# Fitting an antibody to a bacterial helix-turn-helix regulator

An arginine projects from a helix of the target, a bacterial helix-turn-helix transcriptional regulator, and meets both chains of the antibody Fv examined here. All structures are computed, and each reported effect reflects a model's assessment of the interface, not a measurement.

Target sequence: MAKIKASSHEKNFDESEHNAQGRDMANCPVTTAINVIGGKWKVIILYQLRGQTLRFGELKRVIPKITQKMLTQQLRELEKDKLVKRVVYAEVPPKVEYTSTELAEKLNPALDLLCAWGSEYEKAHQSE

Starting design: VH: QITLKESGPTLVKPTQTLTLTCTVSGFSLTDYSVHWIRQPPGKALEWLGVIWDDDDKDYNAAFMSRLTITKDNSKNQVVLTMNNMDPVDTATYYCARQDGDPGTLFYWGQGTLVTVSS VL: DIQMTQSPSSLSASVGDRVTITCKASQDISYRLAWYQQKPGKAPKLLIYDTTIRFTGVPDRFSGSGYGTDFTFTISSLQPEDIATYFCQQGESPRLTFGQGTKLEIK

Structure prediction before any mutation:
């Protein structure tokens, strides 16, 4: 008995969450990555936090042109997405530091490749 | 030592424009935002607006049509201008400094009472 | 705008009592809630930020808890000097908003 007959009787049934075809080919997780780290600042912030912990002011200083408003917003989104961890120390004034999470550190090889590609792009436009 | 101090008139007539100055010390306005908050006598605190380190501004929608916040970084001054004052605008006006993230007002001025009456 | 609803509006308690004040946000503000104390004729004073962290010099009888939309402020053993009005404030939006306040009195 062919499976085709059984499939023809399962009309209007939506199994997209369990569809092997959707898992195999149609759903590349690059869309998830873009939704999470897309935009001007998030990749740059994550790059600066590689292997180090920075205070808000230190992070602002190493990212030219970012404003306090924008850095605040970006860090809050990164923390909500569990890519950045905020640590508060009880001092006067309070000491607040930011570090990459283990999940965010898995992006470091991709960040290195983006940096390398950026260098290649600059060289190509320099020759003109 | 971080300080903020409000100054300006204590009595304003209806329809006139209020101008208040917040003079800051111990920090740079190029690094920190400053907020304006008011409190009518016996009532809740009401946020008016913020001027950011890059001169961007956000205002409470209820006041946008008559409220302007400006600053002079070299004079350490933030200026609140509110047009068309009404007796219901009688309140103590505060400036306060937000500390980066987390959106908390760590340092407040002592406030200045502004009375709006004929 | 994010509305902050504070409860109760006033409260009377005896020295030594445990006092609890609640604050409810109209939408998710994560942990970005502050509590302020305001005595008559004075500017508000920060007590607690990020829901649970006491500001420097704040006695440990003051505490906060919550996440998302429901937050609680507690004074574990009320002292005479704690007579004040208490406010919550959300910092999730750059457009800050405050609770209506809770006036605390000693019986």
């Amino acid at each position: 008995m062919a499976k085709i007959k059984a499939s023809s009787h399962e009309k209007n049934f939506d199994e997209s969450e369990h569809n092997a075809q959707g898992r195999d080919m149609a759903n590349c997780p690059v869309t998830t990555a873009i939704n999470v780290i897309g935009g001007k600042w998030k990749v740059i912030i994550l790059y600066q936090l590689r292997g180090q912990t920075l205070r808000f002011g230190e992070l602002k200083r190493v990212i030219p042109k970012i404003t306090q408003k924008m850095l605040t917003q970006q860090l809050r989104e990164l923390e909500k997405d569990k890519l950045v961890k905020r640590v508060v120390y009880a001092e006067v004034p309070p000491k607040v530091e930011y570090t990459s999470t283990e999940l965010a550190e898995k992006l470091n090889p991709a960040l290195d490749l983006l940096c390398a590609w950026g260098s290649e792009y600059e060289k190509a436009h320099q020759s003109e | 030592q971080i300080t903020l101090k409000e100054s300006g008139p204590t009595l304003v007539k209806p329809t006139q424009t209020l101008t208040l100055t917040c003079t800051v010390s111990g920090f740079s306005l190029t690094d920190y935002s400053v907020h304006w908050i008011r409190q009518p006598p016996g009532k809740a605190l009401e946020w008016l607006g913020v001027i950011w380190d890059d001169d961007d501004k956000d205002y409470n929608a209820a006041f946008m049509s008559r409220l302007t916040i400006t600053k002079d970084n070299s004079k350490n001054q933030v200026v609140l201008t509110m047009n068309n004052m009404d007796p219901v605008d009688t309140a103590t006006y505060y400036c306060a400094r937000q500390d980066g993230d987390p959106g908390t007002l760590f340092y407040w001025g002592q406030g200045t009472l502004v009375t709006v009456s004929s | 705008d994010i509305q902050m609803t504070q409860s109760p509006s006033s409260l009377s308690a005896s020295v030594g009592d445990r006092v609890t004040i609640t604050c409810k946000a109209s939408q998710d503000i994560s942990y970005r809630l502050a509590w302020y104390q305001q005595k008559p004729g004075k500017a508000p004073k920060l007590l607690i930020y990020d829901t649970t962290i006491r500001f420097t010099g704040v006695p440990d009888r003051f505490s906060g808890s919550g996440y998302g939309t429901d937050f609680t402020f507690t004074i574990s053993s009320l002292q005479p000097e704690d007579i004040a009005t208490y406010f919550c404030q959300q910092g999730e939006s750059p457009r800050l908003t405050f609770g209506q306040g809770t006036k605390l009195e000693i019986k």

H: and L: mark the binder's heavy and light chains, and residues without a prefix belong to the target. Numbering is sequential along each chain. Each mutant is made from and compared with the current lead, initially the starting design.

## The heavy-chain loops and their neighbours

What happens when H:Asp101Tyr is paired with L:Glu92Gly? H:Asp101, in CDR-H3, rests against Thr72 and forms salt bridges with Arg76 and Arg86, while the backbone of L:Glu92, in CDR-L3, hydrogen-bonds to Arg76.

The mutant is a far poorer predicted binder. It cannot be placed reliably on the target, so its contacts are unknown. Losing an acid between arginines is a plausible cause, but a glycine-loosened light-chain loop could also contribute.

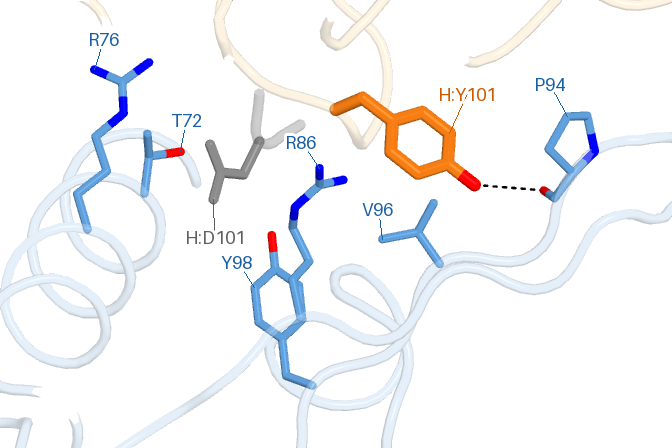
H:Asp101Tyr is shown near Thr72, Arg76 and Arg86, with the old side chain gray, the new one orange and target residues blue. Each close-up shows one of several predicted models, with close polar atoms joined by dashes; the text follows the consensus of the predictions, so the two can differ.

How does H:Thr30Val fare? This CDR-H1 threonine only grazes Lys60.

Predicted binding is essentially unchanged, and the lead stays. Valine grazes Lys60 too, so exchanging a hydroxyl for a methyl probably matters little at this edge.

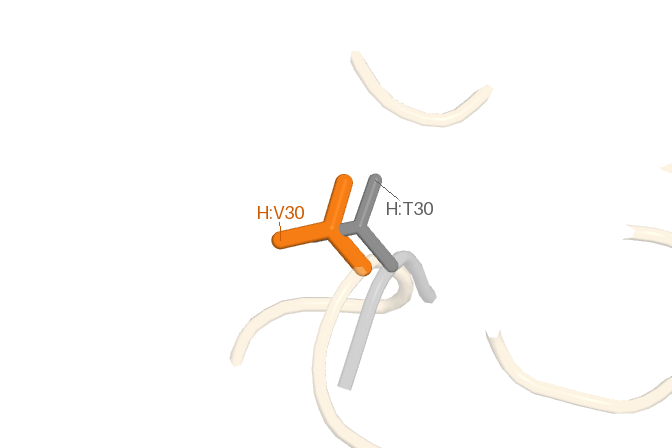
H:Thr30Val is shown with no target residue near enough to draw.

What follows from H:Phe106Asp? The CDR-H3 phenylalanine lies against Pro94 in a target loop.

The predicted effect is about neutral, and the mutation is not kept. Aspartate finds no lasting partner, and the salt bridge from H:Asp53 to Lys60 disappears. However, L:Ile53 now meets Pro94 and L:Asp50 presses against Arg86, which may compensate.

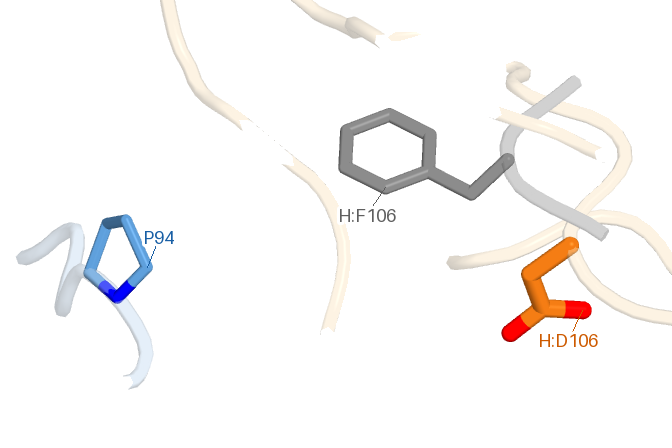
H:Phe106Asp is shown beside the target's Pro94.

What of H:Ser33Leu with H:Asp101Trp? The CDR-H1 serine hydrogen-bonds to Gln68 through its backbone, and the aspartate pairs with Arg76 and Arg86.

The combination is expected to hurt. No trustworthy arrangement of the complex emerges. Again an aromatic ring replaces an acid facing positive charges, although the bulkier leucine may share the blame.

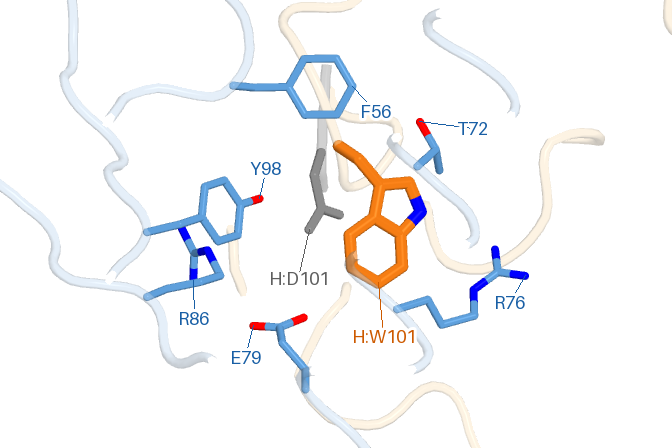
H:Asp101Trp is shown among Phe56, Arg76, Arg86 and Tyr98.

How do H:Gly100Asp and H:Phe106Trp affect CDR-H3's fit? The glycine skims Phe56, Gln68 and Thr72, and the phenylalanine lies against Pro94.

This mutant is a better predicted binder and becomes the current lead. Tryptophan keeps the Pro94 contact, while aspartate only brushes Phe56, Gly57 and Gln68. Extra negative charge may suit this basic site, but these contacts do not explain the gain or assign it to either mutation.

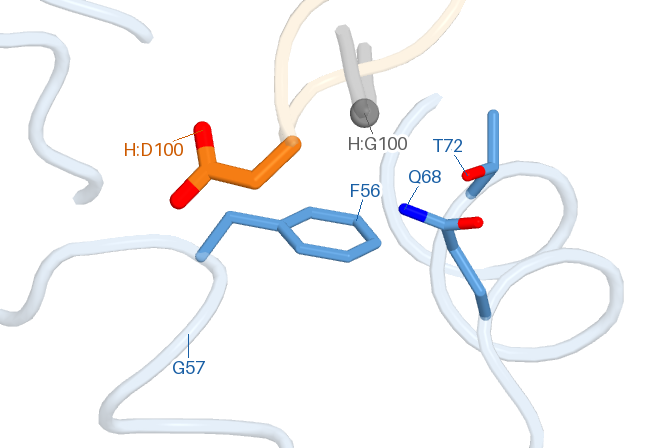
H:Gly100Asp is shown with Phe56, Gly57, Gln68 and Thr72.

## CDR-H2 and the target's lysines

What results from H:Asp56Glu together with H:Asp100Gly? H:Asp56, in CDR-H2, forms a salt bridge with Lys69, whereas H:Asp100 makes only glancing contacts.

The pair is expected to hurt. Glutamate loses the salt bridge, while the restored glycine's backbone hydrogen-bonds to Gln68. The longer acid may fit Lys69 less well, or removing the charge at H:100 may be the cost.

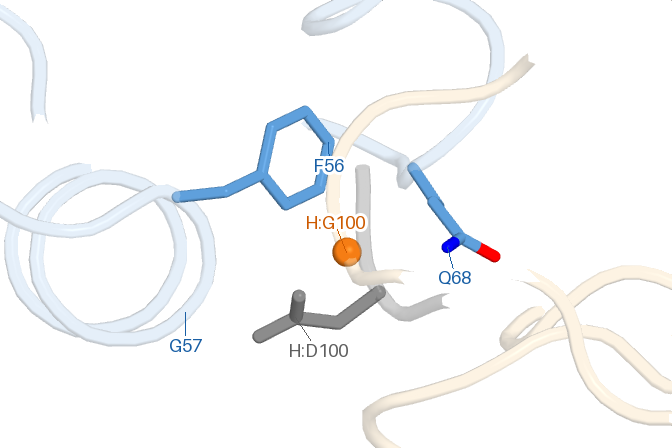
H:Asp100Gly is shown near Phe56, Gly57 and Gln68.

How does a mutant carrying H:Asp53Lys and L:Tyr31Trp compare? H:Asp53 pairs with Lys60, rests on Gln68 and hydrogen-bonds to its backbone. L:Tyr31, in CDR-L1, lies against Glu79 and hydrogen-bonds to it.

It is a poorer predicted binder. Tryptophan preserves the tyrosine's interactions, but lysine keeps only the packing against Gln68. Although H:Asp54 takes over the Lys60 salt bridge, it leaves Thr67, and H:Trp52 leaves Lys69. A positive charge near Lys60 probably unsettles the loop, though that mutation is not tested alone.

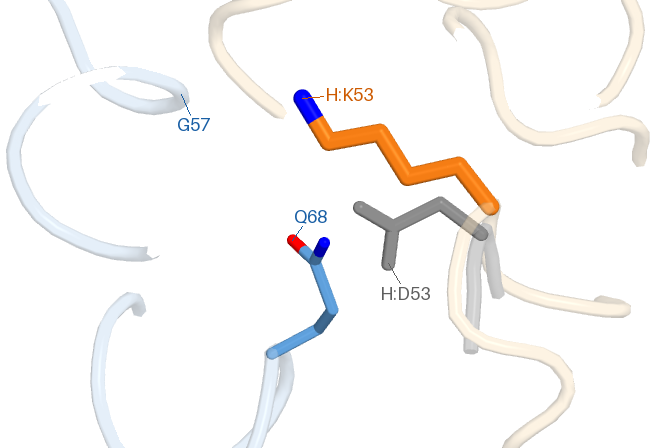
H:Asp53Lys is shown by Gly57 and Gln68, with the old binder superimposed on the new pose.

What do H:Asp58Glu and H:Asp100Phe do together? H:Asp58 is another CDR-H2 salt-bridge partner of Lys69, and H:Asp100 sits lightly against Phe56, Gly57 and Gln68.

They are expected to hurt. Glutamate has no stable hold on the target, and phenylalanine settles against Phe56 while H:Pro102 loses its packing there and on Gln68. Both mutants that lengthen an acid facing Lys69 lose its salt bridge, suggesting that reach matters as well as charge. Both also remove H:Asp100, however, so the causes remain entangled.

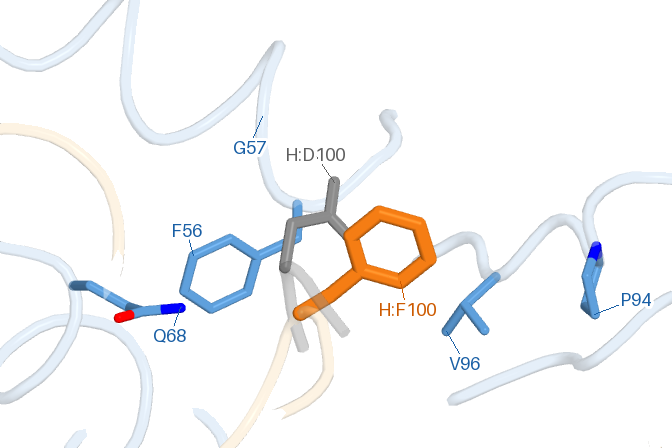
H:Asp100Phe is shown with Phe56, Gly57, Gln68, Pro94 and Val96.

## The light chain along the target helix

What is the effect of L:Tyr31Glu plus L:Arg32Glu? The tyrosine hydrogen-bonds to Glu79. The arginine forms a salt bridge with Glu79 and lies against Arg76, close to the like charges of Arg76 and Arg86.

The result is a far poorer predicted binder, with no dependable model of its contacts. Acids might seem suited to the nearby arginines, but both replace partners of Glu79 and probably repel it.

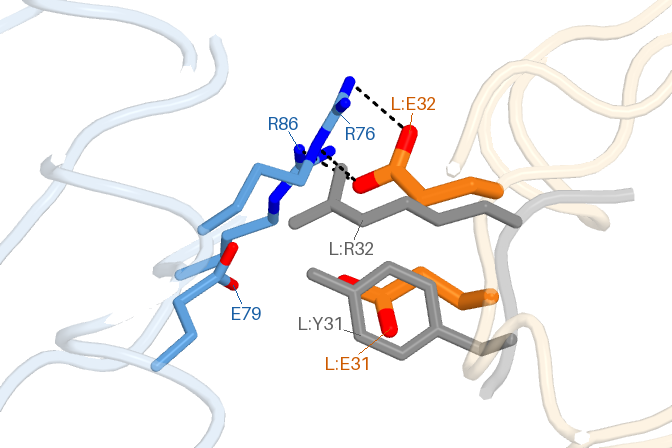
L:Tyr31Glu and L:Arg32Glu are shown with Arg76, Glu79 and Arg86.

What does L:Pro94Phe change? This CDR-L3 proline, distinct from the target's Pro94, has no consistent contact with the target.

The mutation is expected to help, and it joins the current lead. The ring lies against Lys69, Thr72 and Gln73, and elsewhere L:Phe55 regains contact with Pro94. As the only mutation, it earns the credit, probably because phenylalanine covers helix surface that proline cannot reach.

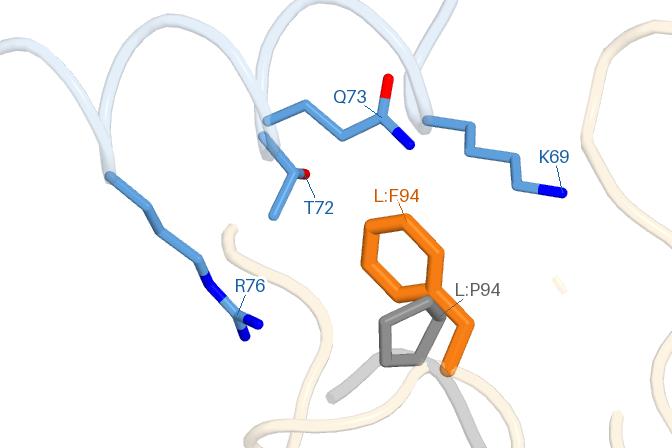
L:Pro94Phe is shown with Lys69, Thr72, Gln73 and Arg76.

## From Lys60 across to the target's strands and loop

How do H:Asp53Glu and H:Trp106Phe fare together? The aspartate engages Lys60 and Gln68, and the tryptophan rests on Pro94.

They give a better predicted binder, which becomes the current lead. Glutamate retains the aspartate's interactions and adds packing against Lys60, while phenylalanine still covers Pro94. A backbone hydrogen bond to Gln68 shifts from H:Ser33 to H:Asp31. Glutamate's extra methylene may improve the fit, but the smaller ring could also contribute.

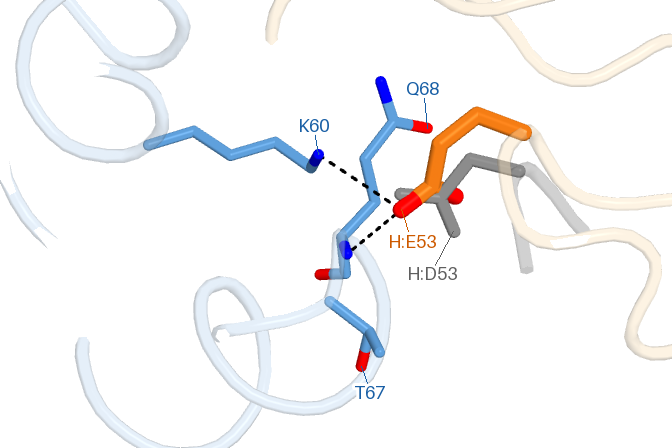
H:Asp53Glu is shown with Lys60, Thr67 and Gln68.

What happens with H:Glu53Asp and L:Asp50Asn? The glutamate holds Lys60 and Gln68, and L:Asp50, in CDR-L2, forms a salt bridge with Arg86.

This pair is expected to hurt greatly. H:Asp53 still pairs with Lys60 but no longer packs against it, and the asparagine scarcely reaches Arg86. Asparagine has nearly aspartate's shape without its charge, so the lost salt bridge is a likely cause, alongside the shortening at H:53.

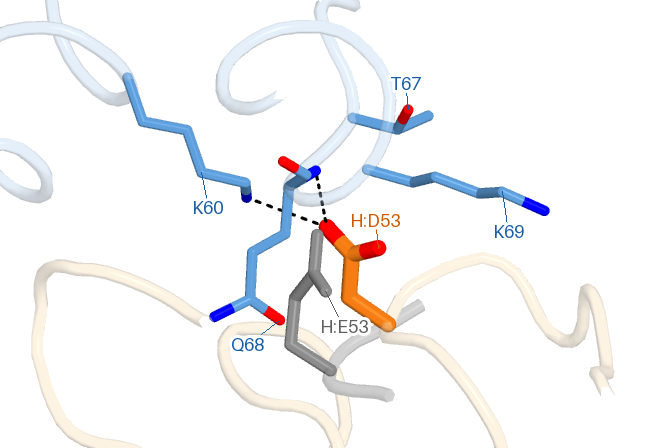
H:Glu53Asp is shown near Lys60, Thr67, Gln68 and Lys69.

Where do H:Phe106Leu and L:Thr56Met leave the design? The phenylalanine meets Pro94, while the CDR-L2 threonine touches Val92 and hydrogen-bonds to the backbone of Glu91.

Predicted binding stays about level, so neither is kept. Leucine rests on Pro93, and methionine lies along Glu91 and Val92 without the hydrogen bond. H:Asp100 gives up a salt bridge it makes with Arg55 in the current lead and leans on Phe56. New packing may offset the lost polar contacts.

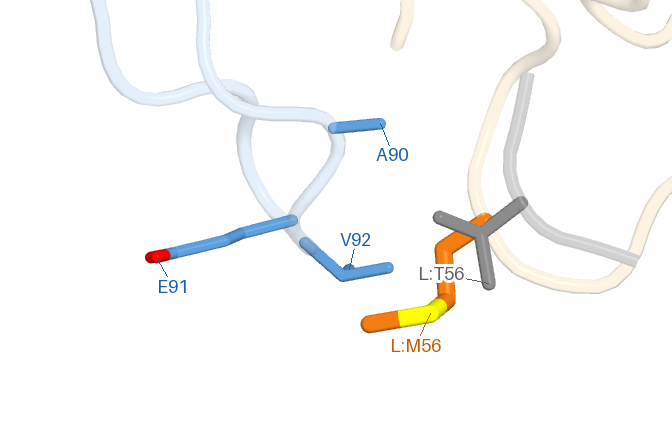
L:Thr56Met is shown beside Ala90, Glu91 and Val92.

What if H:Glu53Asp comes with H:Asp101Ala? In the current lead, H:Glu53 engages Lys60 and Gln68, while H:Asp101 pairs with Arg86 and hydrogen-bonds to Tyr98.

The mutant is a poorer predicted binder. H:Asp53 again lacks the packing against Lys60, and alanine merely brushes Phe56, Arg86 and Tyr98. Either loss could matter. The drop is smaller than when L:Asp50Asn accompanies H:Glu53Asp, hinting that L:Asp50 is the more important partner for Arg86.

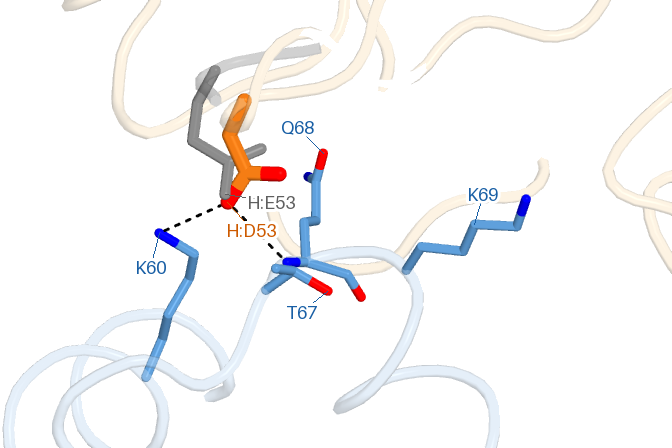
H:Glu53Asp is shown in this mutant with Lys60, Thr67, Gln68 and Lys69.

What comes of H:Tyr32Asp with H:Asp99Ser? The CDR-H1 tyrosine just reaches Gln68, and the CDR-H3 aspartate skirts Pro93 and Pro94.

Little changes in predicted binding, and the current lead stands. The new residues remain marginal, near Gln68 and Pro94 respectively, and L:Thr56 loses its hydrogen bond to Glu91. Both mutated positions probably contribute little.

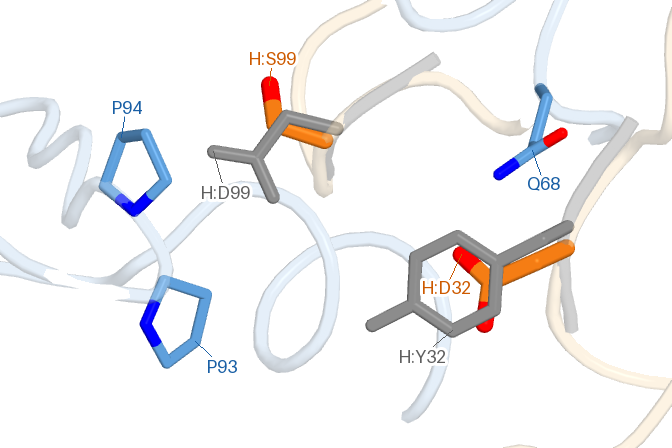
H:Tyr32Asp and H:Asp99Ser are shown with Gln68, Pro93 and Pro94.

## The whole interface

The best design overall carries H:Asp53Glu, H:Gly100Asp and L:Pro94Phe. It is a far better predicted binder than the start, and its interface is modelled with confidence.

Final design: VH: QITLKESGPTLVKPTQTLTLTCTVSGFSLTDYSVHWIRQPPGKALEWLGVIWEDDDKDYNAAFMSRLTITKDNSKNQVVLTMNNMDPVDTATYYCARQDDDPGTLFYWGQGTLVTVSS VL: DIQMTQSPSSLSASVGDRVTITCKASQDISYRLAWYQQKPGKAPKLLIYDTTIRFTGVPDRFSGSGYGTDFTFTISSLQPEDIATYFCQQGESFRLTFGQGTKLEIK

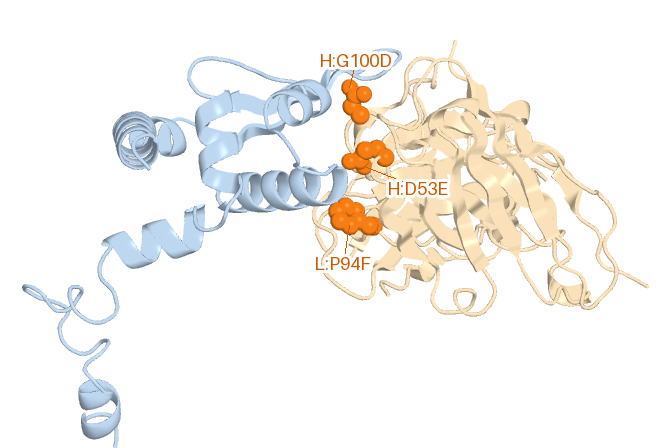
The final complex is shown with the target pale blue, the binder pale orange and side chains that differ from the start as orange spheres.

The predictions favor acids matched in reach to the target's basic residues: glutamate at H:53 for Lys60, and aspartates at H:56 and H:58 for Lys69, at H:100 for Arg55, and at H:101 and L:50 for Arg86. Arg76 is held by backbone hydrogen bonds from H:Pro102, L:Gly91 and L:Glu92. The acidic Glu79 instead suits an aromatic hydrogen-bond donor at L:31 and arginine at L:32.

They also favor phenylalanine at L:94 against the target helix, the only gain traced to a single mutation. The charge preferences rest on paired mutations and are less certain. H:30 and H:106 appear tolerant, as do H:32, H:99 and L:56 in the pairs tried.

The changes to avoid, by these predictions, are removing the acids that face Arg86, putting a bulky ring at H:101, lengthening the acids at Lys69, and placing positive charge beside Lys60 or negative charge beside Glu79.